# Editing a nanobody against a DUF2505 domain-containing protein from Pseudonocardia

The target: MARQIYHRSTSTFPADKVYSVLIDQDQLKARLHELGGPGAALLHYSVDGDGVRYRLQHGIDTGKLPSPVQGLAPTGLRIERTESLRPDGPGRYTGTVDVEIVGAPASMTGLLRLTDIAEGSEFVIDGTVTVKVPLIGGKMEGVVAASVQELLDAETEFTHEWLARTSP

The starting nanobody, numbered sequentially along its chain: QVKLQESGGGLVQPGESLTLSCAVSVRDFSKYLMGWYRQAPGKQREMVASIYSNDDVWYLDSVKGRFTVSRDNTKNTVKLQMNSLKPEDTAIYYCNAILDEDDDFSFYWGQGTQVTVSS

All structures here were computer models, and the effects on binding were predicted from them rather than measured.

## S50D + Y52W + D100G

The predicted binding verdict on S50D + Y52W + D100G: much worse than the template, our running best, which was still the starting nanobody.

In its CDR2, S50 and Y52 had rested on the target's P134 and L135. In CDR3, D100 had leaned on target I136 and formed a salt bridge with K139. Glycine could not keep that bridge, but this candidate had no reliable pose, so we could not apportion blame.

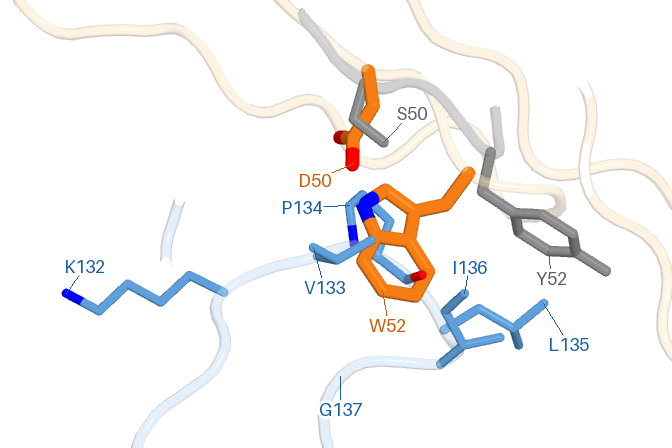
Y52W and S50D laid onto the template's pose near target K132 to G137, with old side chains gray, new ones orange and target residues blue. In every panel, a dashed line is a polar contact in that particular model; some don't hold up in repeat predictions, and the text doesn't count them.

## Y52G + V57I + D104E

The Y52G + V57I + D104E variant was predicted to bind less tightly than the template.

Without a ring, binder position 52 only grazed target L135 and P134, plausibly a loss of hydrophobic burial. I57 stayed marginal, and E104 made no lasting contact. The binder's E101 and D102 lost their backbone hydrogen bonds to target K139, although D103 gained a salt bridge there.

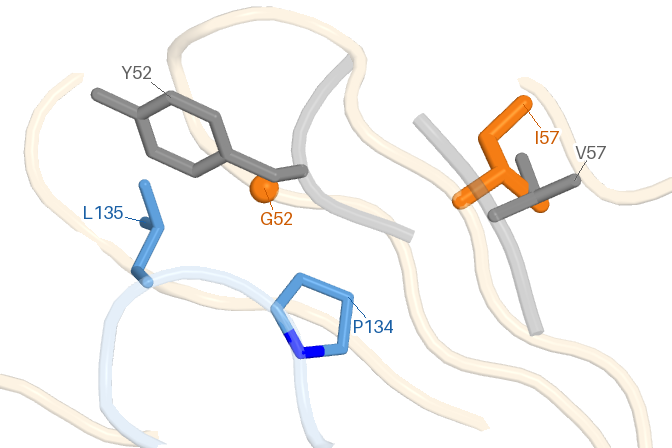
Y52G and V57I beside target P134 and L135.

## W58Y + I98V

With W58Y + I98V made, recognition of the target was expected to improve, and this candidate became the template.

In CDR2, Y58 kept tryptophan's contacts with target P105 and K132 and added P134. Aromatic rings sit well against prolines, so that may have helped. Meanwhile, V98 in CDR3 drew back from target L72 and I136, and framework R45 let go of P74 and T75. Neither edit was tested alone.

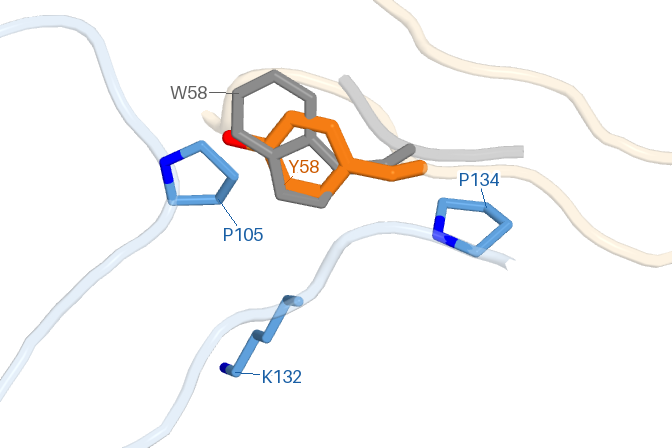
W58Y among target P105, K132 and P134.

## S50Y + F105L

Placed in the template, S50Y + F105L shifted predicted binding sharply for the worse.

No dependable pose emerged. The binder's F105 had lain against target P68, I136, K139 and M140, a helical surface that leucine might cover less fully. Tyrosine at 50 also added bulk where serine had just brushed target V133 and P134.

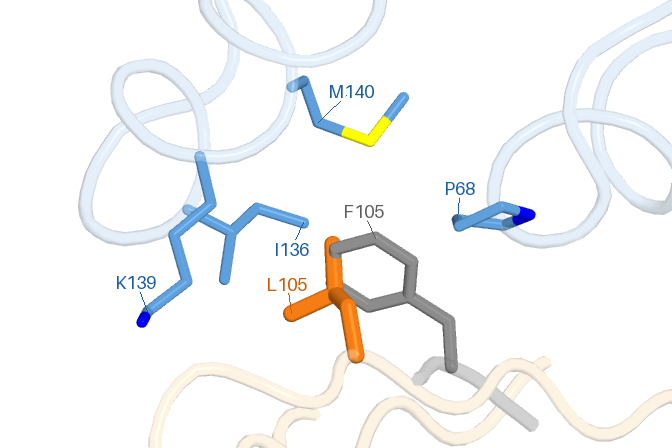
F105L with target P68, I136, K139 and M140.

## L33A + S106T

For L33A + S106T, the predicted verdict was much weaker binding.

L33, in CDR1, had nestled against target P134 and I136, whereas the binder's S106 had no regular partner. Trimming leucine to a methyl group seemed the likelier cause, though the model offered no trustworthy pose to check.

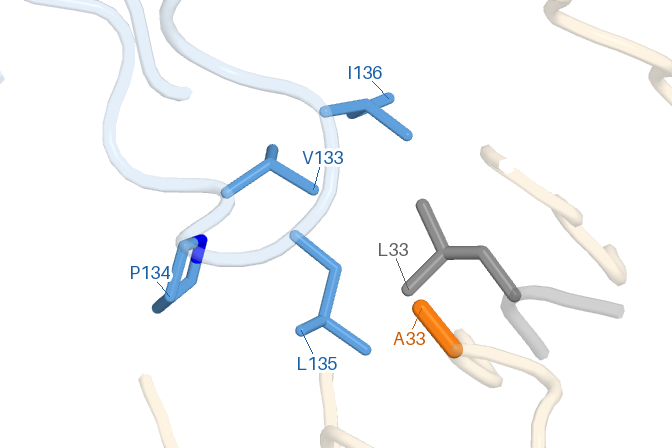
L33A next to target V133, P134, L135 and I136.

## D55G + V57T

The complex with the D55G + V57T variant was predicted to be far weaker than the template's.

The contacts did not explain this. The binder's D55 had no steady partner, and V57 only skimmed target P134, yet the candidate found no convincing pose. Perhaps CDR2 had changed shape or become too flexible.

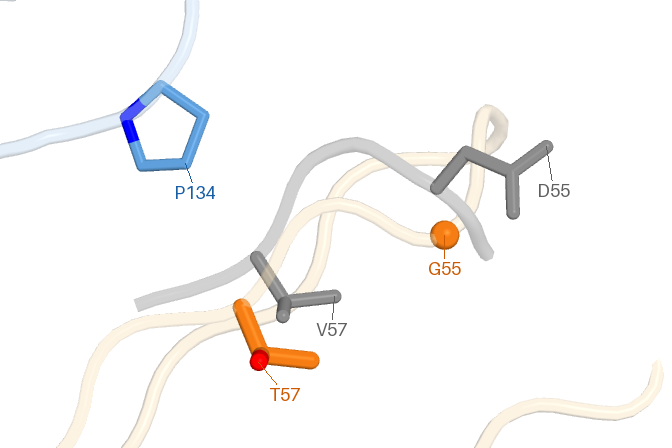
V57T and D55G near target P134.

## Y52V + V57I + V98W

Once Y52V + V57I + V98W went in, predicted recognition deteriorated badly.

Again the pose was uncertain. Valine at 52 removed the ring that had met target L135, while position 57 had been peripheral. Tryptophan at 98 may have been too large for the space beside target L72 and I136.

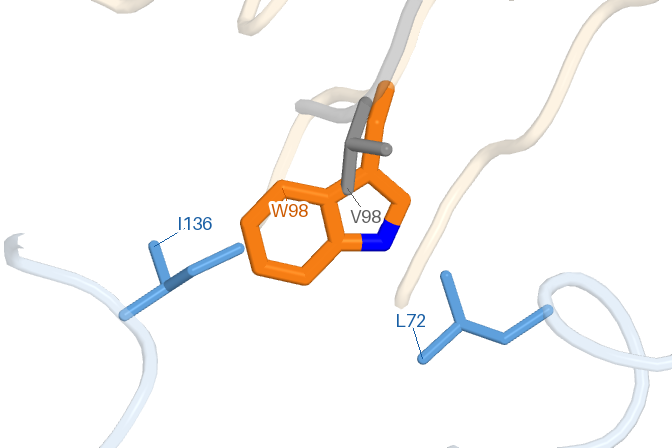
V98W beside target L72 and I136.

## L33I + F105M

Putting L33I + F105M into the template moved modelled binding strongly in the unfavorable direction.

Both replacements were hydrophobic, yet no reliable pose remained. Isoleucine branches earlier than the leucine that had met target P134 and I136, and methionine lacks the flat ring that had spanned P68 to M140. Shape probably mattered at one or both sites.

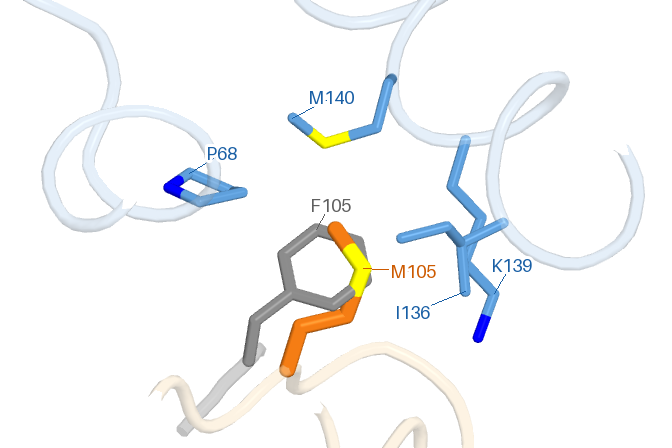
F105M with target P68, I136, K139 and M140.

## N54K + D104N

The computed verdict on N54K + D104N: binding improved, and both edits entered the template.

Neither new side chain held a steady contact, and position 104 gave up its light touch on target P68. Elsewhere, the binder's Q44 gained target V102, S50 settled onto P134, and D56 hydrogen-bonded to the backbone of L135, while D102 lost its bond to K139. The benefit looked indirect, perhaps from loop geometry or the more positive charge.

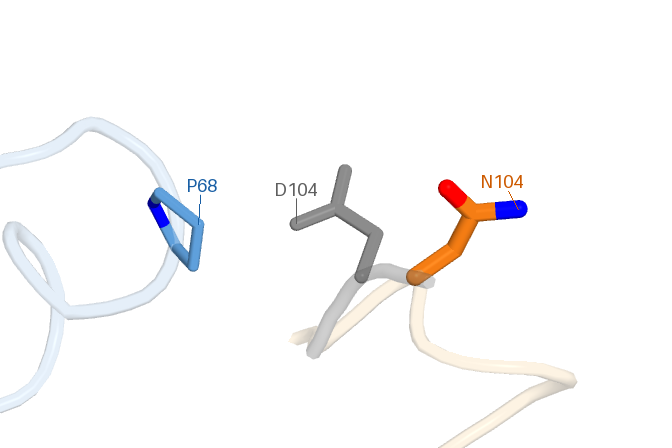
D104N near target P68.

## Y52K + Y58F

The Y52K + Y58F variant was expected to bind far less tightly than the template.

Lysine put a charge where the binder's ring had covered the hydrophobic target L135. Phenylalanine kept the ring that had met target P105 and P134 but dropped its hydroxyl. The former seemed the harsher change, but without a credible pose that remained a guess.

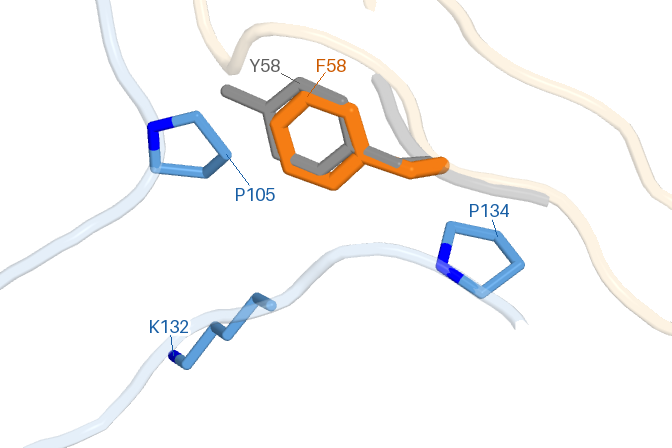
Y58F among target P105, K132 and P134.

## Y52D + F107W

With Y52D + F107W, recognition was predicted to fall off steeply.

Yet CDR3 looked well engaged. W107 kept phenylalanine's contacts with target G71 and L72, reached I136 and M140, and hydrogen-bonded to the backbone of P68. D52, however, left target L135 for P134, and the binder's S50 lost P134. Losing the aromatic cover on L135 may have outweighed the new contacts, or tryptophan may itself have been a strain.

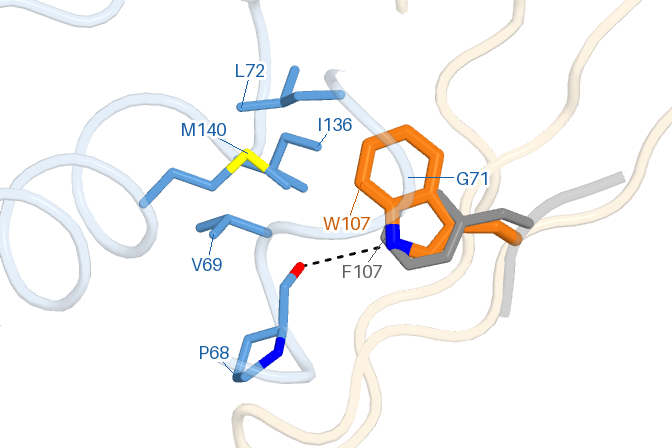
F107W with target P68, V69, G71, L72, I136 and M140.

## Y52W + V57M + F107V

Introduced together, Y52W + V57M + F107V shifted predicted binding favorably, and all were carried forward.

W52 kept an aromatic face on target L135, and M57 remained at the edge of P134. V107 held target G71 and L72 but released P68. The binder's F105 gained packing on M140, and E101 and D102 bonded to K139 through the backbone as D103 lost its salt bridge. A smaller residue at 107 may have let CDR3 settle. We also learned that W52 alone was unlikely to have sunk our first candidate.

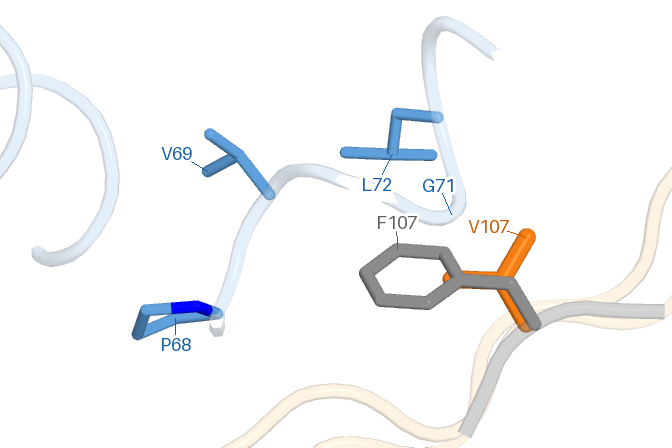
F107V beside target P68, V69, G71 and L72.

## S50K + D103G + F105E

For S50K + D103G + F105E, the modelled verdict was a large loss of binding.

No clear pose was found. The binder's F105 had been touching target P68, V69, I136, K139 and M140, mostly nonpolar company that would suit glutamate poorly. Lysine brought length and charge to serine's place against target P134, while D103 had only brushed P68.

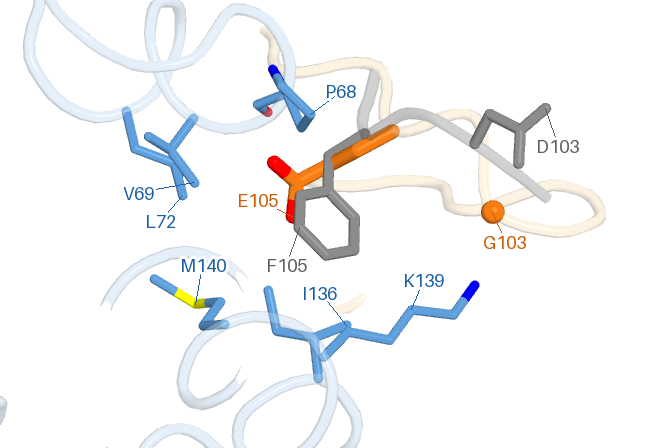
F105E and D103G laid onto the template's pose near target P68, V69, L72, I136, K139 and M140.

## D56T + F105Y

The D56T + F105Y complex was predicted to be much less tight than the template's.

T56 still met target P134. Y105 kept most of phenylalanine's partners but lost target V69, and the backbone bonds from the binder's E101 and D102 to K139 disappeared. The added hydroxyl may have unseated CDR3, although we could not exclude a cost from T56.

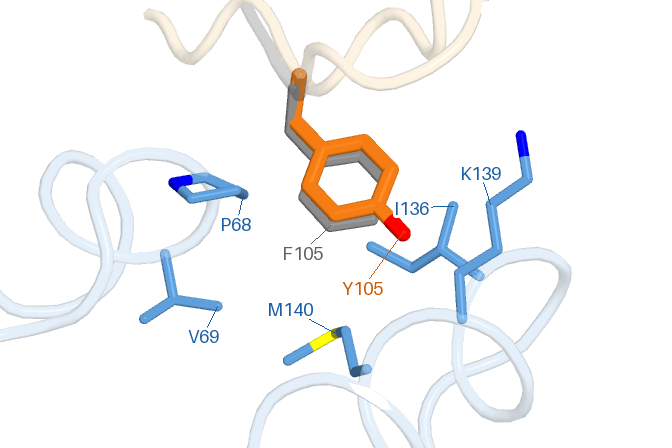
F105Y with target P68, V69, I136, K139 and M140.

## S50R + D100K

When S50R + D100K was made, expected recognition deteriorated severely.

The pose shifted. R50 left target P134 and hydrogen-bonded to the backbones of L72 and G103. K100 touched target L135 and I136, but the salt bridge with K139 was gone, as one would expect between like charges. The binder's L33 lost P134 and I136, and new framework contacts around target P74 and T75 apparently did not compensate.

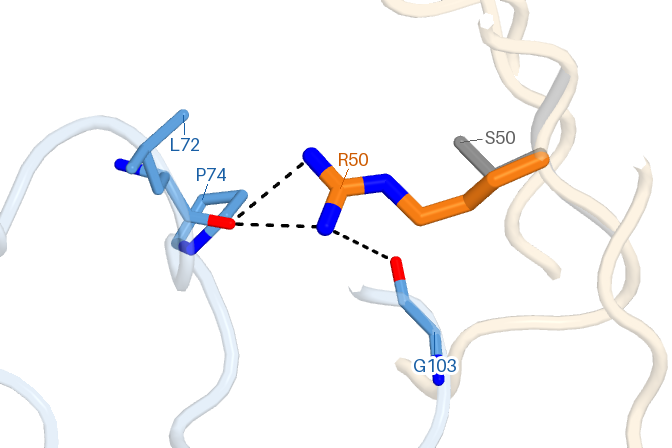
S50R with target L72, P74 and G103, the template laid onto the new pose.

## W52F + M57T

Placed in the template, W52F + M57T left predicted binding about where it was, so the template stayed.

F52 covered target L135 as tryptophan had, and T57, like methionine, hardly reached P134. A smaller ring apparently sufficed. This tolerance of threonine also cast suspicion back on D55G, though that had been tried in an earlier template.

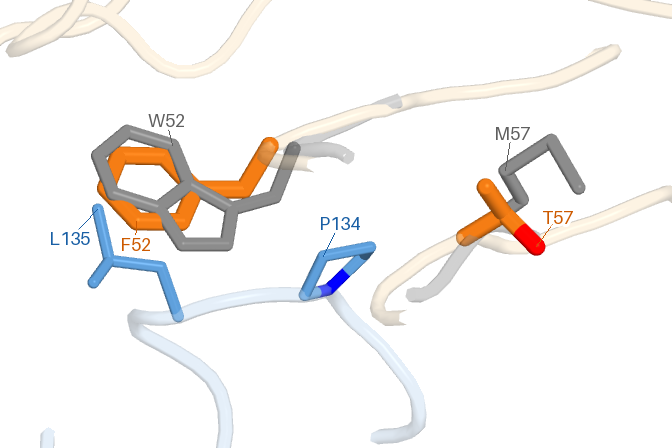
W52F and M57T beside target P134 and L135.

## What this target wants from a binder

The best design carried Y52W + N54K + V57M + W58Y + I98V + D104N + F107V. It was predicted to bind far better than the starting nanobody, with a confidently modelled interface.

Its sequence: QVKLQESGGGLVQPGESLTLSCAVSVRDFSKYLMGWYRQAPGKQREMVASIWSKDDMYYLDSVKGRFTVSRDNTKNTVKLQMNSLKPEDTAIYYCNAVLDEDDNFSVYWGQGTQVTVSS

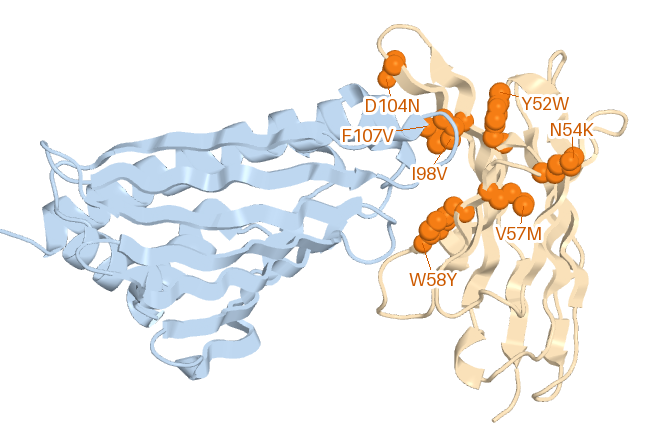
The final complex, with the target pale blue, the binder pale orange and side chains that differ from the start as orange spheres.

Remembering that edits always came in groups, what did the predictions favor? Around the target's P134, L135 and I136, they favored binder leucine at 33, a small serine at 50, an aromatic ring at 52, and tyrosine at 58, which also reached P105. Against the target's helices, they favored phenylalanine at 105, aspartate at 100 to pair with K139, and compact valines at 98 and 107.

The unedited framework carried part of the interface too. M47 bonded backbone to backbone with target G103, Q44 met G76, R78 and V102, and W109 lay on L72 and P74 while bonding to the backbone of G71. Binder position 57 was more forgiving, and the off-interface pair K54 and N104 was favored together.

The predictions argued against bulk or charge at 50, a nonaromatic residue at 52, tryptophan at 98, and giving up L33, D100 or F105, even for a close relative at 33 or 105. Above all, they favored keeping the nonpolar fit and the hold on K139 over simply adding contacts.